# An antibody Fv against a GOLD domain-containing protein

The target is a GOLD domain-containing protein from a Bacteroidales bacterium. Its site consists mostly of strands, with aromatic side chains set among charged ones.

Target sequence: MKKLLFYIGTLILIITLSRCMDGGSYEKYDVVLNLTSWSLPDTAKVSVPFNTSLTSLLDNSCLKNMRFEVDKYDNVTYRVYARAVYENHGEMCYDTQNYKDTTISITIEDPGKYYFYFLREGKFRKDSIVIKP

Starting Fv: VH: QVQLQQSGPELEKPGASVKISCKASGYTSEDDYINWVKQSHGKSLEWIGLINIEYGKTSYNQKFRGKATLTVDKSSSTAYMDLLSLTSEDSAVYFCARTTMEDLSFDYWGSGTPVTVSS VL: DIELTQSPAIMSASPGEKVTMTCSASSSGSFYHWYQQKSGTSPKRWIYDISKLTSGVPGRFSGSGSGNSYSLTISSVEAEDDATYYCQQTFFSPHTFGSGTKVEIK

Modelled complex:
């Protein structure tokens, strides 16, 4: 009887704490996403635009607003990845397979070899392009 | 094995400049970076900036622009940091550390160069 | 700047105890790492990419986390684990470190 009454009291406290925590369970933050695929030409010309095709995945119903980023890390190095917003109003998130793609036009003004690092499976994967005069 | 050998301790007066070195030996590649890190009184670690060993390309923490200048001598695989217009706030241990673009971790560290600015 | 908040700042443990320290980010990112620094020495890479152990790091160490929260766990501390542990993020510039968790072994 004392052990049962203790468990009932503990259960009531847990339920009460869960309701308070649920009342404050709104979350919103920006996340970095992996790419699922990309393309990069082997060569391009100085001052002539070239394209990179990019695909990423929203795999969670609480992820929205995907954007693709091309970030110049230094004068010869670019990082490529996606971003999204995680937003949860206290609901259960479920798995999704919401693929998004884009084509980004890039122009490089100086000849030479340039390195593009594409984020895949939590690592940057090296690729390159030669910019010819 | 990559090794980073740093220059020895420096004692300087306020307003002086100091140049410290970090020599890399062992395997290096064209996408290796030397980072510089300030540690004040054995506590906080602050990233100063990085330099690509092969191409000499740099990126700086904005906090250290005008304070630190990073250079490299490719032929000796040596990175340098110039600290300008020294004050007592610059007294610290300065580390160099290597990273690659794949995981961006600092996988090898130099032994550190103490810089003391006496007033 | 991405702010990394480490907790606790200092902890004491006896040999054989399990310890866990945390690193909370002000924003979500990738490329979280842990460094061990013993007094008077340079930091050493300990755990990289959240959970990967550097070669030679004992198997009693583990890393985990996602989103804005990361942790380093020592399943059974030993005297040699007496050190300060720093978390780091290297995705966003400037690269930032946590303030450290000092582990004292009694």
């Amino acid at each position: 009887m004392k052990k049962l009454l203790f468990y009932i009291g503990t259960l009531i406290l847990i339920i009460t704490l869960s309701r308070c925590m649920d009342g404050g369970s709104y979350e919103k933050y920006d996340v970095v996403l992996n790419l699922t695929s990309w393309s990069l030409p082997d060569t391009a010309k100085v001052s002539v635009p070239f394209n990179t095709s990019l695909t990423s995945l929203l795999d969670n119903s609480c992820l929205k607003n995907m954007r693709f980023e091309v970030d110049k890390y230094d004068n010869v190095t670019y990082r490529v990845y996606a971003r999204a917003v995680y937003e949860n109003h206290g609901e259960m998130c479920y798995d999704t397979q919401n693929y998004k793609d884009t084509t980004i036009s890039i122009t490089i003004e100086d000849p030479g070899k340039y390195y593009f690092y594409f984020l895949r499976e939590g690592k940057f994967r090296k690729d390159s392009i030669v910019i010819k005069p | 094995q990559v090794q980073l050998q740093q220059s020895g301790p420096e004692l300087e007066k306020p307003g002086a400049s100091v140049k410290i070195s970090c020599k890399a030996s062992g395997y290096t590649s064209e996408d290796d970076y030397i980072n510089w890190v300030k540690q004040s009184h054995g506590k906080s670690l602050e990233w100063i900036g990085l330099i690509n060993i092969e191409y000499g390309k740099t990126s700086y923490n904005q906090k250290f622009r005008g304070k630190a200048t990073l250079t490299v001598d490719k032929s000796s695989s040596t990175a340098y940091m110039d600290l300008l217009s020294l004050t007592s706030e610059d007294s610290a241990v300065y580390f160099c550390a290597r990273t690659t673009m794949e995981d961006l971790s600092f996988d090898y560290w130099g032994s550190g160069t103490p810089v003391t600015v006496s007033s | 700047d991405i702010e990394l908040t480490q907790s606790p700042a200092i902890m004491s443990a006896s040999p054989g105890e399990k310890v866990t320290m945390t690193c909370s980010a002000s924003s979500s990112g990738s490329f979280y790492h842990w460094y061990q620094q013993k007094s008077g020495t340079s930091p050493k890479r300990w755990i990289y990419d959240i959970s990967k152990l550097t070669s030679g790091v004992p198997g009693r160490f583990s890393g985990s986390g996602s989103g804005n929260s990361y942790s380093l766990t020592i399943s059974s501390v030993e005297a040699e684990d007496d050190a300060t542990y720093y978390c780091q993020q290297t995705f966003f510039s400037p690269h930032t470190f946590g303030s450290g968790t000092k582990v004292e072994i009694k």

Numbering is sequential along each chain. Binder residues carry VH or VL, and all others belong to the target. Every structure and binding outcome here is computed, and none has been measured. Each design is built from and compared with the reference, the best so far, initially the starting Fv.

## The aromatic contacts and the Asp74 edge

What happens to affinity when we change VH Tyr33 to Phe, VL Phe31 to Leu, VL Phe91 to Asn and VL Phe92 to Tyr? Predicted affinity falls sharply. In the reference, VH Tyr33 hydrogen-bonds to Asp74 and Thr77, while VL Phe31 and VL Phe91 both lie against Phe124. Losing the hydroxyl and aromatic surface may hurt, but the new complex cannot be modelled reliably, and no single substitution can be blamed.

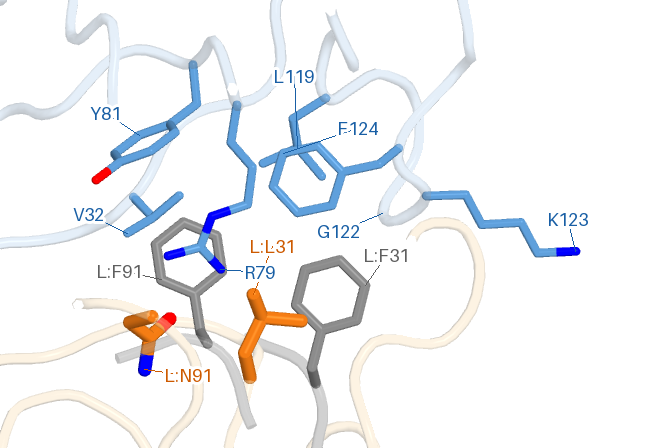
VL Phe91 to Asn and VL Phe31 to Leu near Val32, Tyr81 and Phe124, with old side chains gray, new ones orange and target residues blue. Here and below, any dashes link polar atoms that lie close in one sampled model; the text goes by what most predictions agree on, which may be fewer bonds.

Does VH Lys57 to Ser weaken the interaction? No, the modelled interaction tightens, and this design becomes the reference. Lysine stretches along Asp74, Asn75 and Val76 without forming a salt bridge. Serine hydrogen-bonds to Asp74, and the VH Thr58 backbone gains a bond to Asn75. A short polar side chain seems to fit this edge more closely.

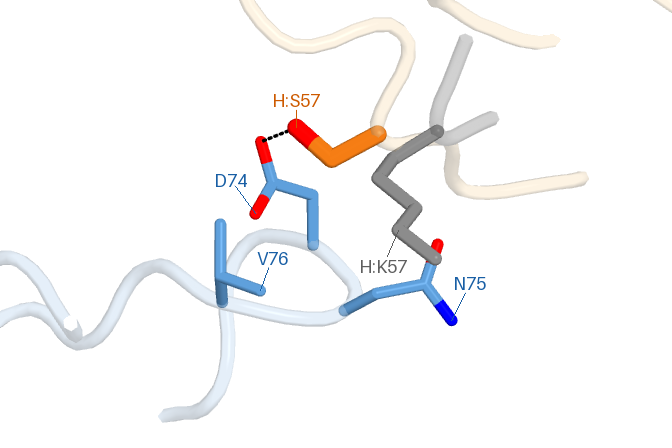
VH Lys57 to Ser beside Asp74, Asn75 and Val76.

## Across the strands, from Asp30 to Tyr115

How do VH Met101 to Leu, VH Glu102 to Asp and VL Ser28 to Asn affect the bound state? It is predicted to be destabilised, so none is kept. Flexible methionine reaches Tyr73, Arg79, Tyr117 and Phe124, whereas branched leucine retains only the tyrosines. Either acid merely grazes the target, and the asparagine adds a bond to the Asp30 backbone. Lost methionine contact is a plausible cause, though it is not tested alone.

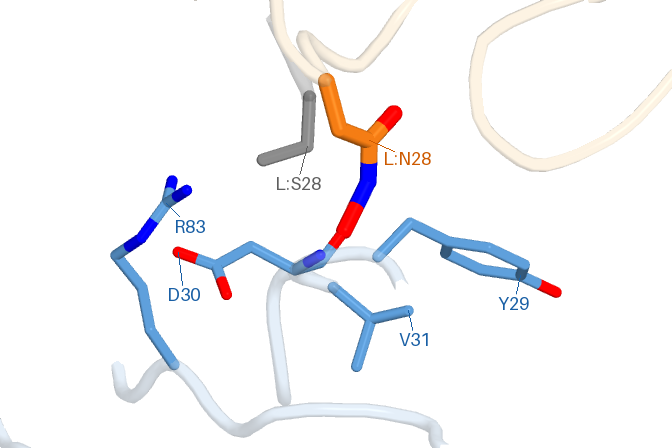
VL Ser28 to Asn with Tyr29, Asp30, Val31 and Arg83.

Would VH Tyr55 to Val compromise the binder's hold? Unlikely; the predicted hold stays about the same, and the reference stands. Valine still rests against Tyr115 but loses tyrosine's hydrogen bond to Lys126, suggesting that this bond adds little.

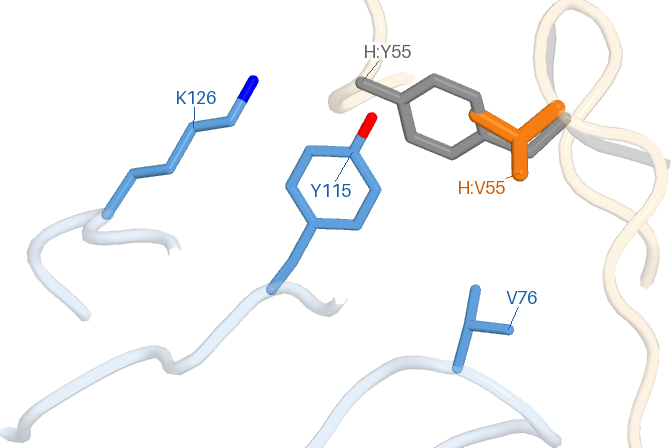
VH Tyr55 to Val near Val76, Tyr115 and Lys126.

What happens to affinity with VH Tyr55 to Arg, VL Phe92 to Lys and VL Ser93 to Thr? Computed affinity rises, and all three are carried forward. The arginine keeps contact with Tyr115 and bonds to Thr77, although it sits near the positive Lys126. VL Lys92 trades contact with Arg83 for a salt bridge to Glu69, and VL Thr93, a methyl group larger than serine, reaches Tyr73. Any of these could contribute.

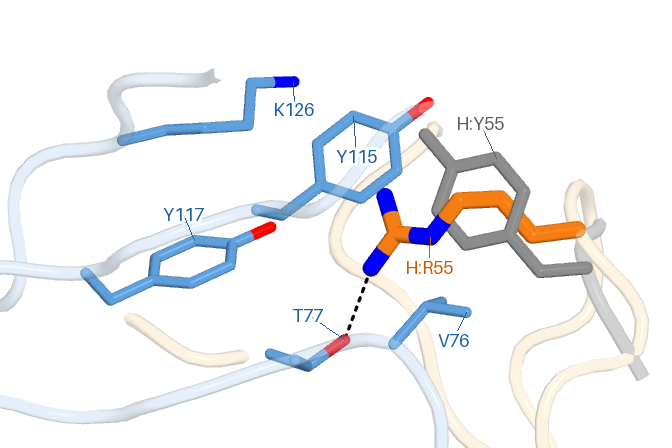
VH Tyr55 to Arg among Thr77, Tyr115, Tyr117 and Lys126.

## Around Arg79 and Tyr81

Do VH Thr99 to Ser, VL Ser30 to Ile, VL Tyr32 to Phe and VL Phe91 to Leu weaken the interaction? No, it is predicted to tighten, giving a new reference. VL Leu91 keeps the backbone bond to Arg79 and contact with Tyr81, while exchanging Val32 and Arg83 for Phe124. The other new residues make no steady contact. The VL Gly29 backbone gains bonds to Asp30 and Arg83, while VL Lys92 loses its salt bridge. Perhaps the VL loops settle better, but credit belongs to the whole set.

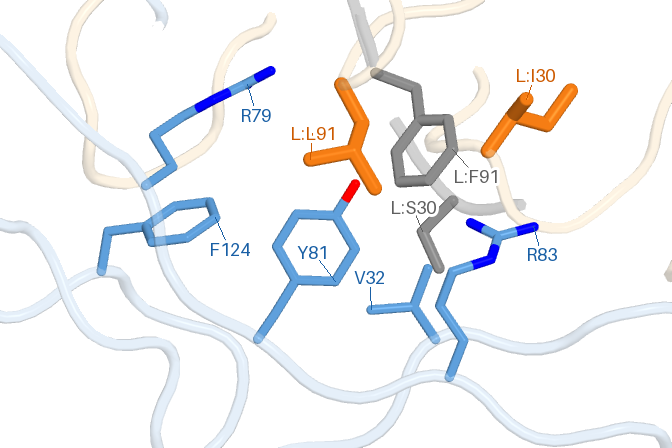
VL Phe91 to Leu and VL Ser30 to Ile with Val32, Arg79, Tyr81, Arg83 and Phe124.

How would you characterise the bound state after VH Tyr33 to Phe, VH Thr58 to Ile and VL Leu91 to Pro? It is greatly destabilised in the prediction, and the design is dropped. Lacking a hydroxyl, VH Phe33 still meets Tyr73 but loses the bonds to Asp74 and Thr77. VH Ile58 loses backbone-to-backbone pairing with Asn75, and proline stays with Arg79 but leaves Tyr81 and Phe124. Both designs containing VH Phe33 fare far worse, which casts suspicion on it without isolating it.

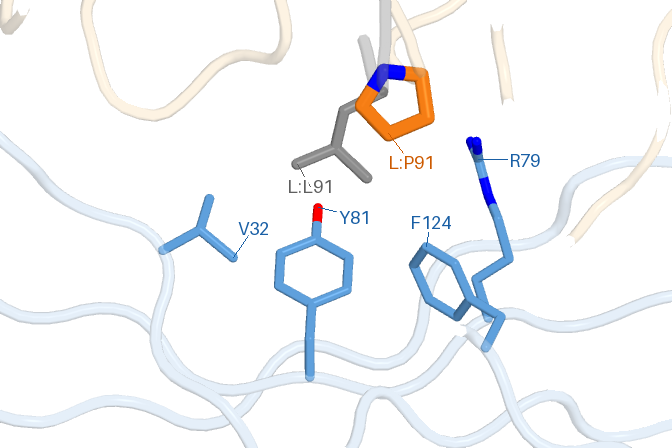
VL Leu91 to Pro among Val32, Arg79, Tyr81 and Phe124.

## CDR-H2 beside Thr77

Would VH Ser57 to Ile compromise the hold? Yes, the hold is expected to loosen, so serine stays. Isoleucine touches Asp74 and Asn75, but its side chain cannot hydrogen-bond. The bond from VH Arg55 to Thr77 also goes, as does the backbone pairing of VH Thr58 with Asn75. Nonpolar bulk apparently disturbs this polar network.

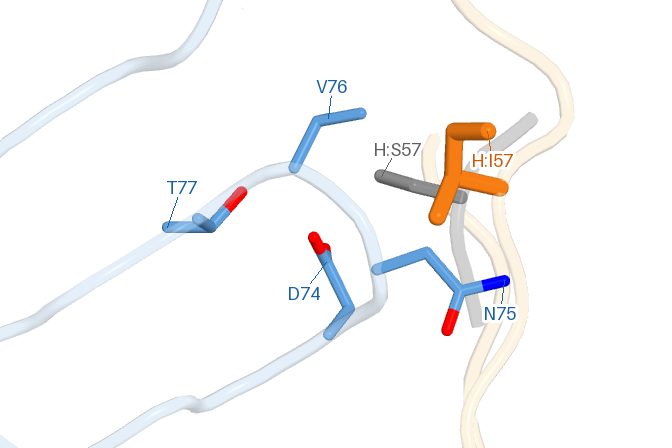
VH Ser57 to Ile beside Asp74, Asn75, Val76 and Thr77.

What happens to affinity on returning VH Arg55 to Tyr? Predicted affinity holds steady, and the reference keeps arginine. Tyrosine replaces the Thr77 bond with one to Lys126 and removes the pairing of like charges. Tyrosine, valine and arginine all contact Tyr115, which may be enough. The earlier gain therefore more probably came from VL Lys92, VL Thr93 or both.

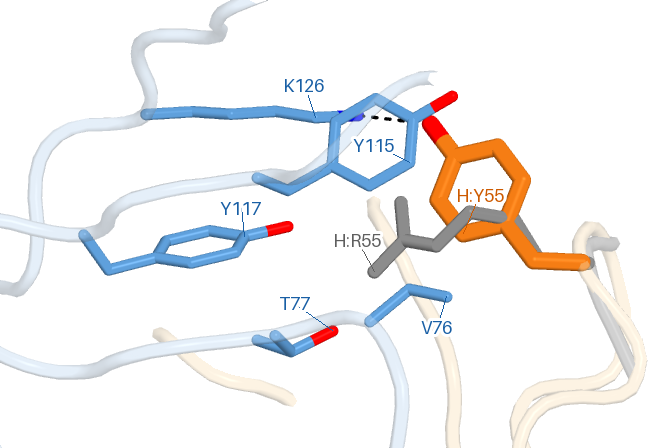
VH Arg55 to Tyr near Thr77, Tyr115 and Lys126.

## The loops facing Tyr73, Asp74 and Asp30

Does VL His95 to Val weaken the interaction? No, the computed interaction is essentially unaffected, and the reference is unchanged. Histidine lies against Tyr73 and hydrogen-bonds to it, whereas valine makes no steady contact. Other binder residues around Tyr73 may make the histidine dispensable.

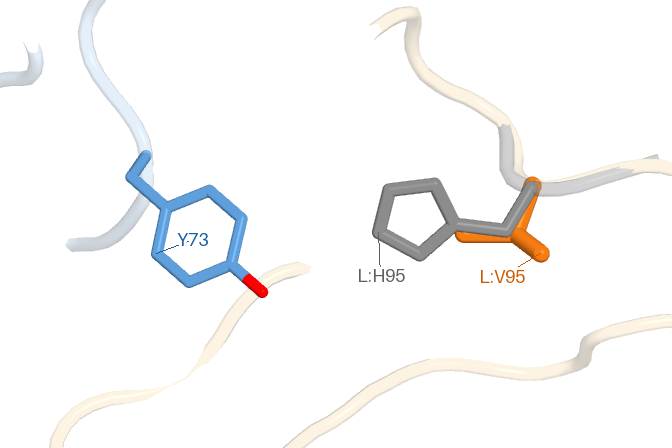
VL His95 to Val with Tyr73.

What does VL Gly29 to Val do to the bound state? The modelled complex is destabilised, so glycine remains. Its backbone bonds to Asp30 and Arg83 disappear, and new VL contacts with Val32, Leu119 and Arg79 apparently do not compensate. Glycine may allow a backbone shape that branched valine resists.

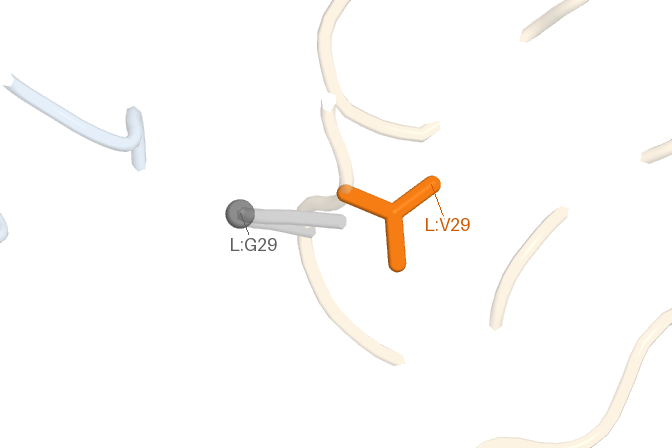
VL Gly29 to Val, with the old binder laid onto the new pose and no target residue near enough to draw.

Would VH Leu50 to Phe, VH Asn52 to Asp and VH Ser59 to Tyr compromise the hold? Yes, the predicted hold weakens, and none is retained. VH Phe50 meets Tyr73 as leucine does, but VH Asp52 brings negative charge close to Asp74. VH Tyr59 loses serine's bond to the Tyr73 backbone, and VH Tyr33 loses its bond to Thr77. Repulsion and crowding are both reasonable explanations.

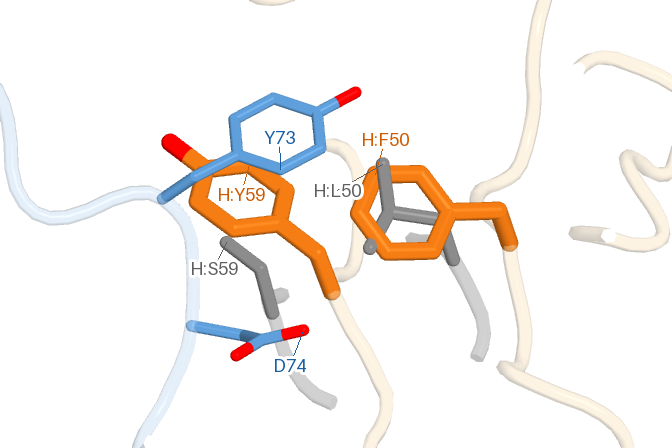
VH Leu50 to Phe and VH Ser59 to Tyr beside Tyr73 and Asp74.

What happens to affinity with VL His95 to Tyr? Computed affinity is about level, and histidine stays. Tyrosine preserves both the contact and the hydrogen bond with Tyr73, though VL Thr93 loses touch with that residue. As with valine, the position appears tolerant.

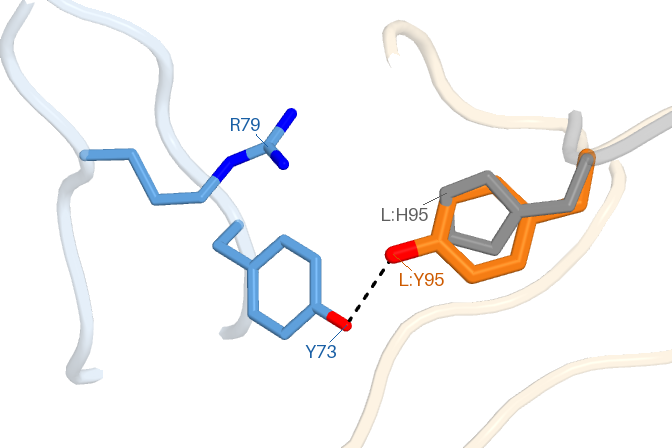
VL His95 to Tyr with Tyr73 and Arg79.

Do VH Ser57 to Lys, VH Leu104 to Pro and VL Gly29 to Val weaken the interaction? No, it is predicted to be essentially unaffected, and the reference stands. Lysine loses the Asp74 bond, proline leaves Phe124, and valine loses the bonds to Asp30 and Arg83. Meanwhile VL Ile30 gains Val32 and Leu119, and the VL Thr90 backbone bonds to Arg79. Since lysine and valine each fare worse in single comparisons, these contacts do not readily explain the result.

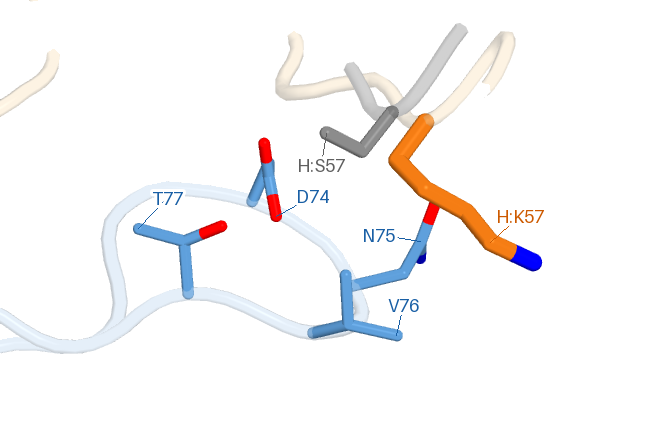
VH Ser57 to Lys beside Asp74, Asn75, Val76 and Thr77.

## The whole interface

The best design combines VH Tyr55 to Arg, VH Lys57 to Ser and VH Thr99 to Ser with VL Ser30 to Ile, VL Tyr32 to Phe, VL Phe91 to Leu, VL Phe92 to Lys and VL Ser93 to Thr. It is predicted to bind far better than the start, with a confidently modelled interface.

Final Fv: VH: QVQLQQSGPELEKPGASVKISCKASGYTSEDDYINWVKQSHGKSLEWIGLINIERGSTSYNQKFRGKATLTVDKSSSTAYMDLLSLTSEDSAVYFCARSTMEDLSFDYWGSGTPVTVSS VL: DIELTQSPAIMSASPGEKVTMTCSASSSGIFFHWYQQKSGTSPKRWIYDISKLTSGVPGRFSGSGSGNSYSLTISSVEAEDDATYYCQQTLKTPHTFGSGTKVEIK

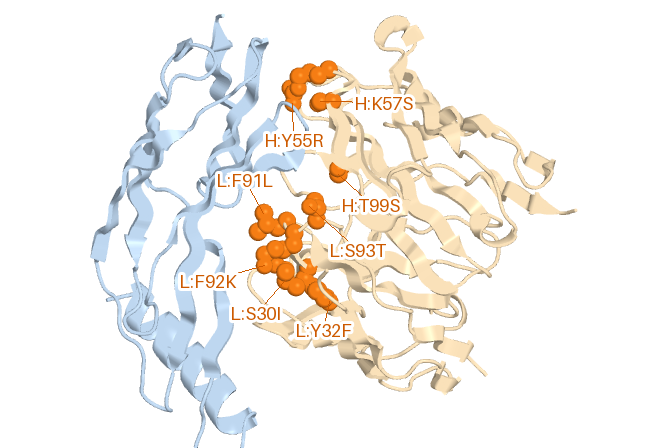
The final complex, with the target pale blue, the binder pale orange and side chains that differ from the start as orange spheres.

So what does this target want? From Tyr73 to Thr77, the predictions favor hydroxyl-bearing side chains: most directly VH Ser57 and, judging from combined substitutions, VH Tyr33 and VH Ser59. Over the aromatic strands they appear to favor nonpolar cover from VH Met101 and VL Leu91, and beside Asp30, the flexible backbone of VL Gly29. VH Glu30, VH Asp31 and VH Glu102 pair with target lysines, though none is tested alone. VH position 55 and VL position 95 accept varied side chains.

The predictions discourage bulk at VH position 57 and valine at VL position 29, although other substitutions can mask their cost. With less certainty, they also argue against removing the VH Tyr33 hydroxyl, placing an acid beside Asp74, or uncovering Tyr81 and Phe124 together.